A binder to this site on the bacterial HEPN domain-containing protein faced a mixed chemical problem: a largely helical surface in which alanine and aromatic side chains lay among carboxylates and lysines. Covering nonpolar groups is generally favourable, whereas burying a charge is costly unless polar partners replace its water. All structures and effects described here were obtained by computation, and none by experiment.

The target sequence was: MTKEEHIKYWLESAQHDLESAENILDSGRYDWCLFIGHLALEKILKAVFVDRNDNNMPPKVHNLVRLAELSKIELDEDQKFHLDKISDFNIQTRYPDYKLDFYKRCNLEYTNEYLAKIKEFYAWFSSLLK

The starting nanobody sequence was: DVQLVESGGGLVQPGGSLRLSCAASGFDFSGGIMGWFRQAPGKEREFIGAIYPDTGVTFYAISEKGRFTISRDNSKNTLYLQMNSLRPEDTAVYYCAKILGPLLGRTSYVDYWGQGTLVTVSS

Predicted starting complex, target first:
Amino acid sequence: MTKEEHIKYWLESAQHDLESAENILDSGRYDWCLFIGHLALEKILKAVFVDRNDNNMPPKVHNLVRLAELSKIELDEDQKFHLDKISDFNIQTRYPDYKLDFYKRCNLEYTNEYLAKIKEFYAWFSSLLK
Amino acid sequence: DVQLVESGGGLVQPGGSLRLSCAASGFDFSGGIMGWFRQAPGKEREFIGAIYPDTGVTFYAISEKGRFTISRDNSKNTLYLQMNSLRPEDTAVYYCAKILGPLLGRTSYVDYWGQGTLVTVSS
């Protein structure tokens, strides 16, 4: 798989997930919206990783701050804080003890706030692929 | 080296429209995140919106919903703000900004500011 084909794979998968998150928001399934949104960020970061790391396989890591660092992206403390919170959406959706608390927290206001942050980071990471 | 020079401000009646321009020099404009802020008298600078390089994706503050449009012309190194349905509360100095990255709306993420252009919305 060429570097360009590898980047395209991750980018297309990320775009699909971001579109899905927006559709899920409209259905009112806010916890699912944020879970899928975080997957979009994970995948776009893997595209940047491939671009910046000689077509190497992205690590099997779900933490977005760690992925960004491995992709040679400089983050300040506020950016790390918010990416780290978004990373938790993976854990909070997958594990029963966390899932109920997460479900209750994901009202429209919270979900709109974090989906907006996801889209800002997504646009930024996407711009780095050029 | 870096300069951002806003123009197009002035007096406009409520309900009117105005187009602001920001001429940029001294950096790679086409690769920059560009945005608009405004500052009403006695208030802090308020984020209006931003436009990303390459994709041209725009982000707007919720308060400016549907009235303002940001665009860019990379061939002219110029950022634009089209403002429609203007209201007296839109009276402010409008600033062009080069932005470092996400968490838009934080002035600490602004790399360079323009000098500002005054927009007055009044009968």
């Amino acid at each position: 798989m060429t570097k360009e084909e590898h980047i395209k794979y991750w980018l297309e998968s990320a775009q699909h997930d971001l579109e899905s998150a927006e559709n899920i928001l409209d259905s009112g399934r806010y916890d699912w919206c944020l879970f899928i949104g975080h997957l979009a960020l994970e995948k776009i970061l893997k595209a940047v990783f491939v671009d910046r790391n000689d077509n190497n396989m992205p690590p099997k890591v779900h933490n977005l701050v760690r992925l960004a660092e491995l992709s040679k992206i400089e983050l300040d403390e506020d950016q790390k804080f918010h990416l780290d919170k978004i990373s938790d959406f993976n854990i909070q959706t997958r594990y029963p003890d966390y899932k109920l608390d997460f479900y209750k927290r994901c009202n429209l206001e919270y979900t709109n706030e974090y989906l907006a942050k996801i889209k800002e980071f997504y646009a930024w990471f996407s711009s780095l692929l050029k | 080296d870096v300069q951002l020079v806003e123009s197009g401000g002035g007096l406009v009646q409520p309900g009117g429209s105005l187009r602001l321009s920001c001429a940029a020099s001294g950096f790679d404009f086409s690769g920059g995140i560009m945005g608009w802020f405004r500052q009403a008298p006695g208030k802090e600078r308020e984020f209006i919106g931003a436009i990303y390089p390459d994709t041209g994706v725009t982000f707007y503050a919720i308060s400016e919903k549907g009235r303002f449009t940001i665009s860019r012309d990379n061939s002219k190194n110029t950022l634009y703000l089209q403002m429609n349905s203007l209201r007296p509360e839109d009276t402010a100095v409008y600033y062009c900004a080069k932005i470092l990255g996400p968490l838009l709306g934080r002035t600490s993420y602004v790399d360079y500011w323009g000098q500002g252009t005054l927009v007055t919305v009044s009968s």

Residues were numbered sequentially along each chain, without an antibody convention. Initially, the binder's CDR2 loop lay against the target from K119 to K130, while CDR3 reached from target E120 and W124 across to D76 and H82. Each mutant was compared with its parent sequence, the best design up to that point, and all substitutions were in the binder.

G105S added a small polar side chain at a CDR3 position with no persistent target contact. Predicted binding deteriorated versus the parent sequence, which was retained. No reliable pose emerged, so contacts could not explain the loss.

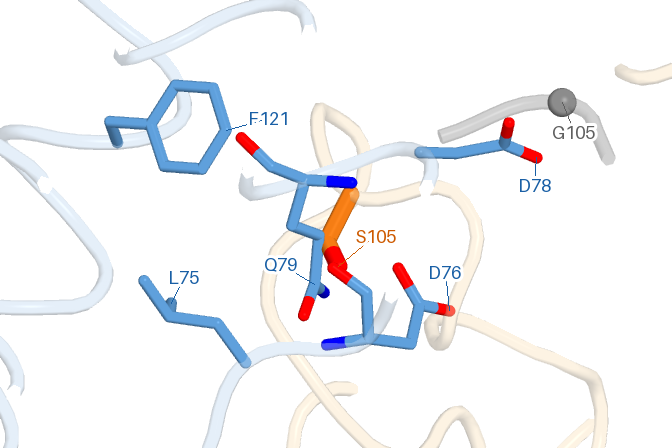
G105S overlaid on the parent pose near target D76, D78, Q79 and F121, with the old residue in gray, the new in orange and target residues in blue. Dashes in these pictures mark polar contacts in a single prediction; the description keeps to bonds found in a majority of the models.

P102L+L104W enlarged two CDR3 residues. P102 had rested against target E120, F121 and W124 and made a backbone hydrogen bond to Q79, while L104 had touched E120 and bonded to it through the backbone. When both were introduced, the computed verdict was impairment. The complex could not be modelled with confidence; lost proline rigidity or the bulk of tryptophan may have been responsible.

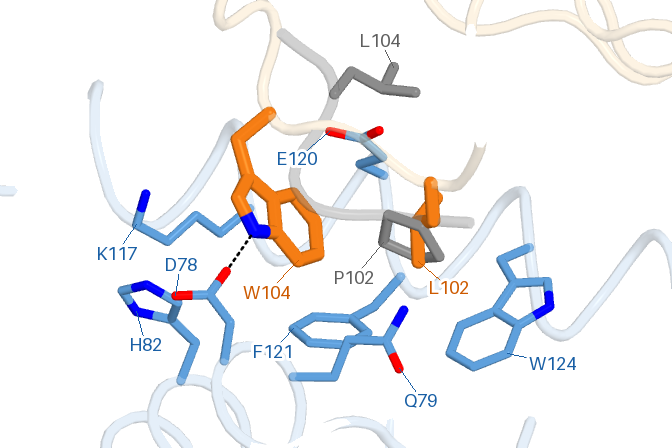
P102L+L104W with target Q79, E120, F121 and W124.

I99S+G105S placed serines at two CDR3 positions, neither previously in steady contact with the target. In their presence, predicted binding appeared greatly enhanced, and this mutant became the parent sequence. The pose shifted, and S105 hydrogen-bonded to target E120 through both backbone and hydroxyl, donors well suited to a carboxylate. Binder Y52 and T55 gained contact with target S127, and binder V57 with target A123. The hydrogen bonds from Y52 and P102 were lost, as was contact between binder F59 and target K119. Since G105S alone had been unfavourable, S99, which remained off the interface, perhaps let the loop adopt a shape that could use S105.

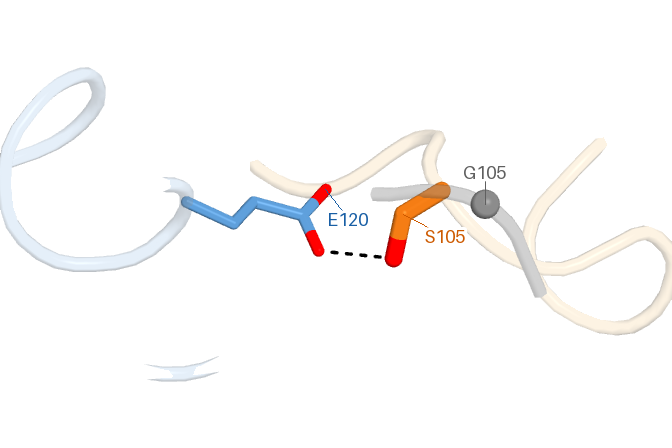
G105S beside target E120, with the previous binder overlaid on the new pose.

Y52L+F59K replaced two CDR2 aromatics, the tyrosine lying against target A123, W124 and S127 and the phenylalanine against E120 and A123. The predicted effect on binding, judged against the parent sequence, was a large reduction. No dependable pose was found. Both rings may have helped cover the helix, but their contributions could not be separated here.

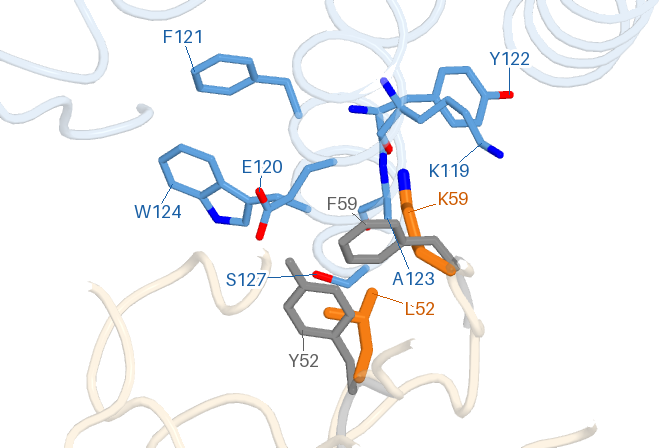
Y52L+F59K overlaid on the parent pose near target E120, A123, W124 and S127.

F59G+S105G removed the ring touching target E120 and A123, together with the hydroxyl bonded to E120. With this pair, the nanobody was expected to bind far less avidly. Its placement became uncertain, plausibly because the glycines both deleted interactions and loosened the backbone.

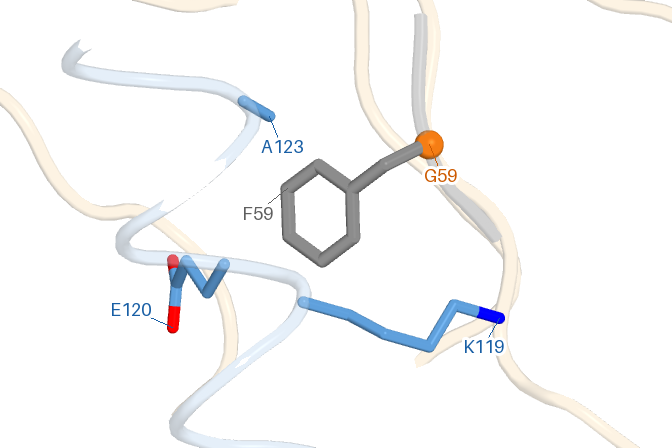
F59G overlaid on the parent pose near target K119, E120 and A123.

Y52F+L103N took the hydroxyl from the tyrosine beside target A123, W124 and S127, and put an amide in place of the leucine touching target E120. The model rated this mutant as likely much looser than the parent sequence and gave no trustworthy pose. Loss of either the hydroxyl or the leucine's nonpolar surface could have accounted for this.

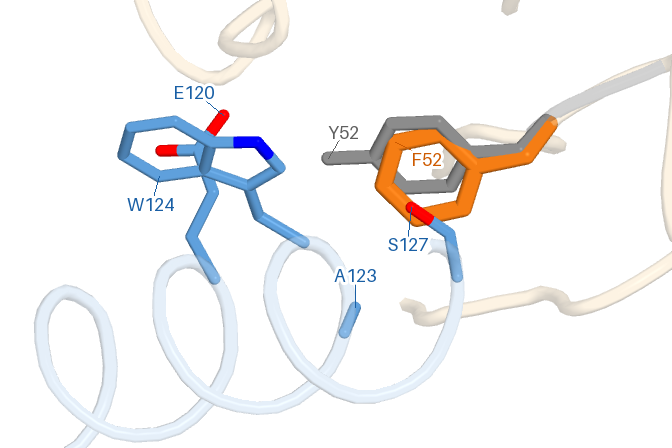
Y52F overlaid on the parent pose near target E120, A123, W124 and S127.

Y52I changed only the tyrosine that met target A123, W124 and S127. Predicted binding deteriorated sharply versus the parent sequence, and no new contacts could be assigned. Hydrophobicity alone was apparently insufficient, perhaps because a branched aliphatic group lacked the reach and flat face of the ring.

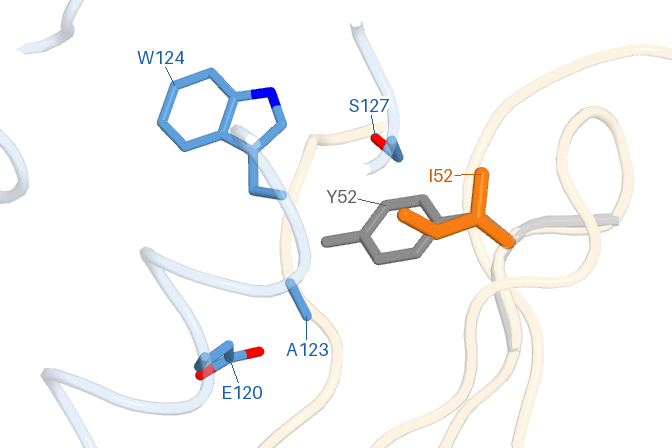
Y52I overlaid on the parent pose near target A123, W124 and S127.

L104I altered a residue whose backbone hydrogen-bonded to target E120. When it was introduced, the computed verdict was improvement, and the substitution was carried forward. I104 kept the same bond, while the binder's framework residue I62 exchanged contact with target K119 for N112. These contacts did not clearly explain the gain, although branching nearer the backbone may have steadied the loop.

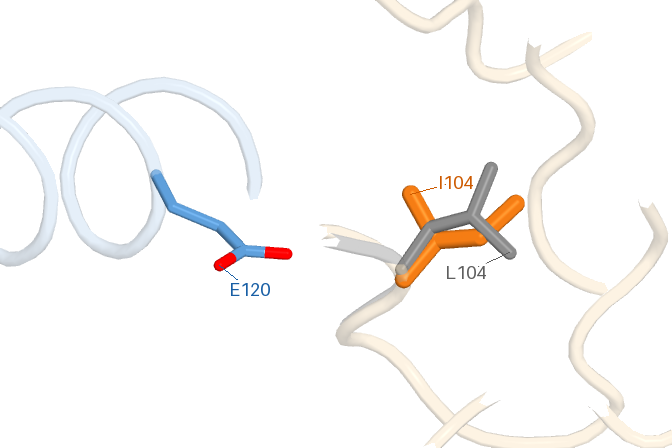
L104I beside target E120.

S105N exchanged the serine bonded to target E120 through backbone and side chain for a larger polar residue. In its presence, predicted binding appeared greatly diminished, and the pose was unresolved. Asparagine can also donate hydrogen bonds, so the position probably depended on the size and geometry of serine.

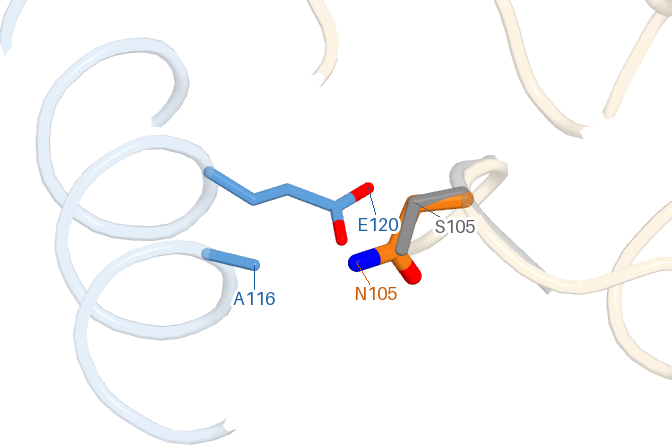
S105N overlaid on the parent pose near target A116 and E120.

F59M+L103W replaced the phenylalanine against target E120 and A123 and the leucine then against E120 and W124. The effect on modelled binding, relative to the parent sequence, was a large reduction. M59 kept the same neighbours, while W103 touched target Q79, E120 and F121 but not W124. The contacts alone did not explain the size of the loss; a flexible methionine or an oversized indole may have fitted poorly.

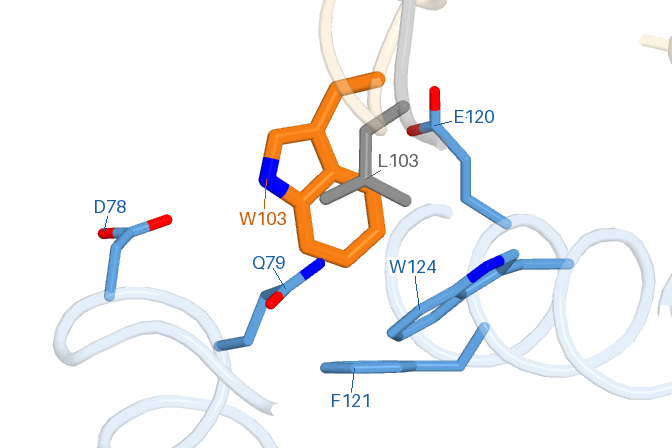
L103W with target D78, Q79, E120, F121 and W124.

L100N+S108G changed two CDR3 residues that had no lasting contact with the target. With these substitutions, the nanobody was predicted to bind far less avidly and could not be placed reliably. The effect was presumably indirect, through the conformation or flexibility of the loop.

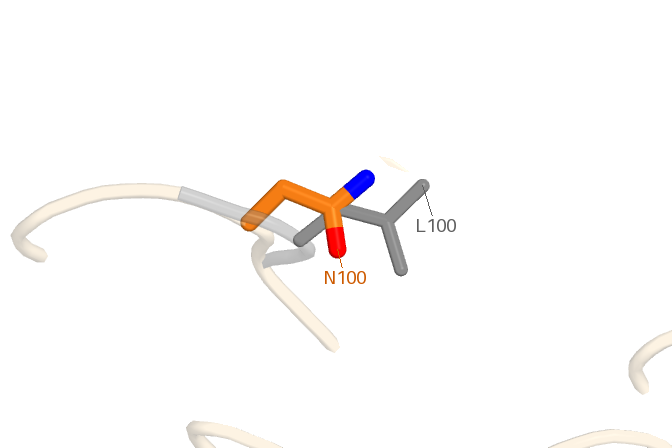
L100N overlaid on the parent pose, with no target residue near enough to be drawn.

Y52I+S105G removed both the ring against target A123, W124 and S127 and the hydroxyl directed at E120. Computed binding was much looser than for the parent sequence, with no credible pose. This agreed with the earlier result for Y52I alone and therefore said little about the glycine.

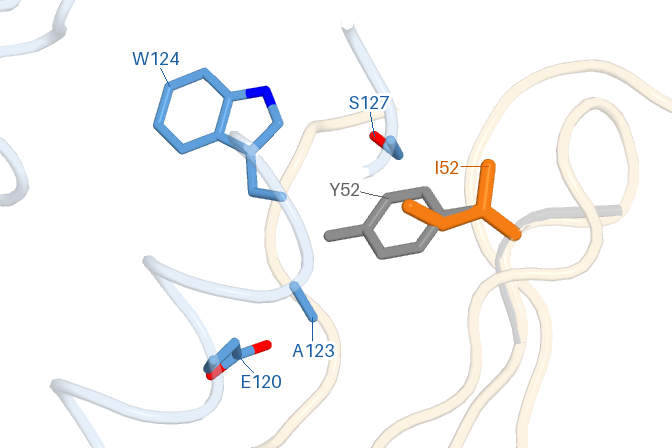
Y52I overlaid on the parent pose beside target E120, A123, W124 and S127.

Y52F+V57I made two conservative changes, at the tyrosine touching target A123, W124 and S127 and the valine touching A123, S126 and S127. Predicted binding deteriorated severely versus the parent sequence, leaving the new contacts undefined. Both mutants containing Y52F had thus fared badly, suggesting a role for the hydroxyl, although crowding by I57 remained possible.

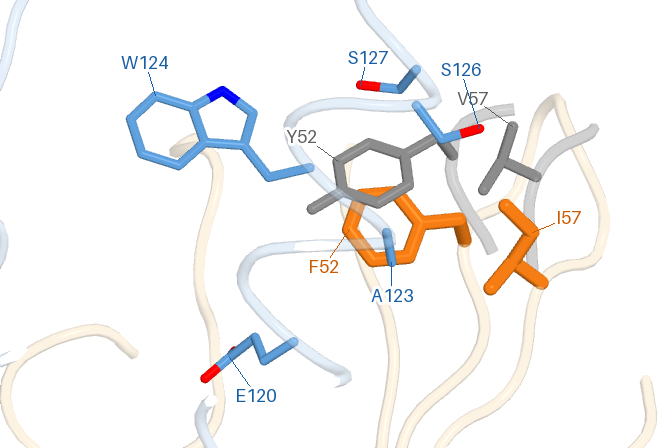
Y52F+V57I with target A123, W124, S126 and S127.

Y52L, this time alone, put leucine in place of the ring lying on target A123, W124 and S127. When it was introduced, the computed verdict was severe impairment. As with isoleucine, no convincing complex resulted, supporting the inference that an aliphatic side chain could not stand in for this tyrosine.

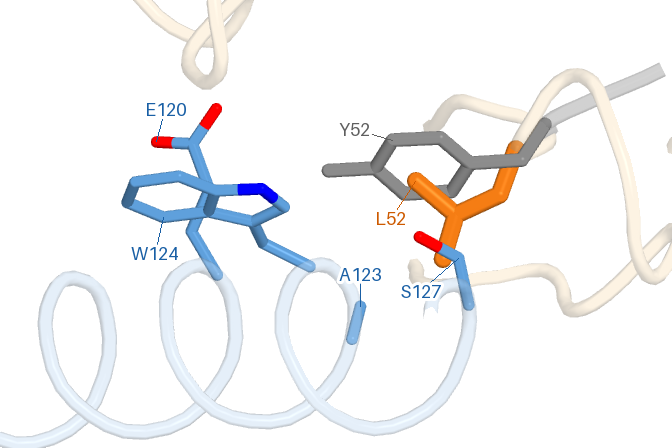
Y52L overlaid on the parent pose near target A123, W124 and S127.

I33V+L100N shortened a CDR1 side chain and made a CDR3 residue polar; neither had been in steady contact with the target. In their presence, predicted binding appeared enhanced, and both were kept. The new residues also stayed off the interface, while binder I62 regained contact with target K119, so an indirect adjustment of the loops seemed likely. L100N was evidently tolerated here, and its earlier result may have reflected S108G or the absence of V33.

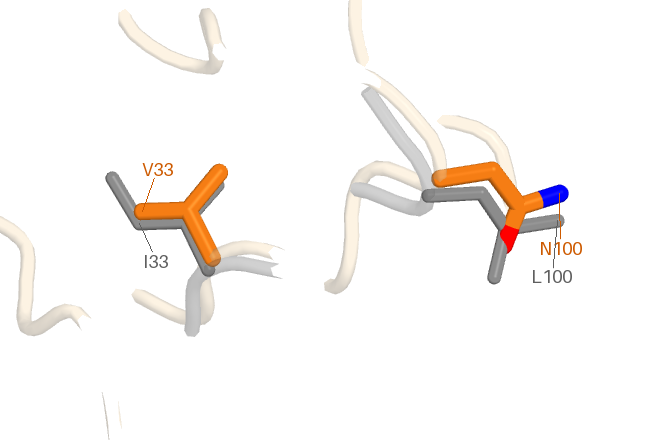
I33V+L100N, with no target residue near enough to be drawn.

The best design overall carried I33V+I99S+L100N+L104I+G105S, had a confidently modelled interface and ranked far above the start in predicted binding.

Its sequence was: DVQLVESGGGLVQPGGSLRLSCAASGFDFSGGVMGWFRQAPGKEREFIGAIYPDTGVTFYAISEKGRFTISRDNSKNTLYLQMNSLRPEDTAVYYCAKSNGPLISRTSYVDYWGQGTLVTVSS

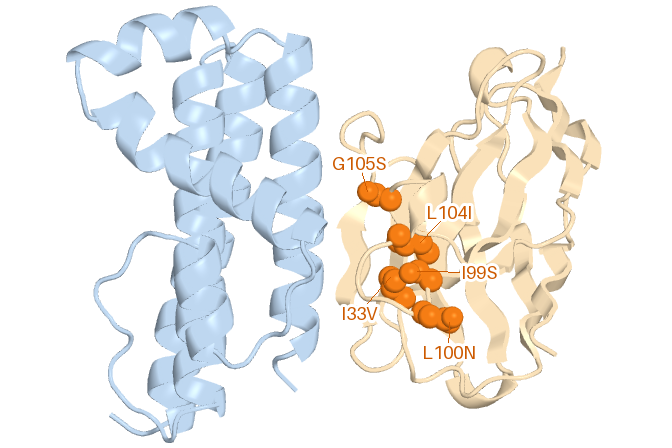
The final complex, with the target in pale blue, the binder in pale orange and side chains differing from the start as orange spheres.

The predictions favoured a binder that covered the helix around target A123 and W124 while supplying hydrogen bonds to E120. The cover came from binder Y52, V57, F59, P102 and L103, with the clearest evidence for tyrosine at 52, since the others were changed only in pairs. Target E120 was best served by the backbones of binder I104 and S105 and the small hydroxyl of the latter, in a loop that also carried S99. At the margins, binder D54 formed a salt bridge with target K130, Y60 and Y109 hydrogen-bonded to target K119 and D78 respectively, and I62 lay against target L115, A116 and K119. None of these marginal positions was varied, nor was binder R106, which sat near the like charge of target K117. The predictions disfavoured leucine or isoleucine at 52 and asparagine at 105 and, less conclusively, loss of the ring at 59, tryptophan at 103 or 104, and new glycines in the loops.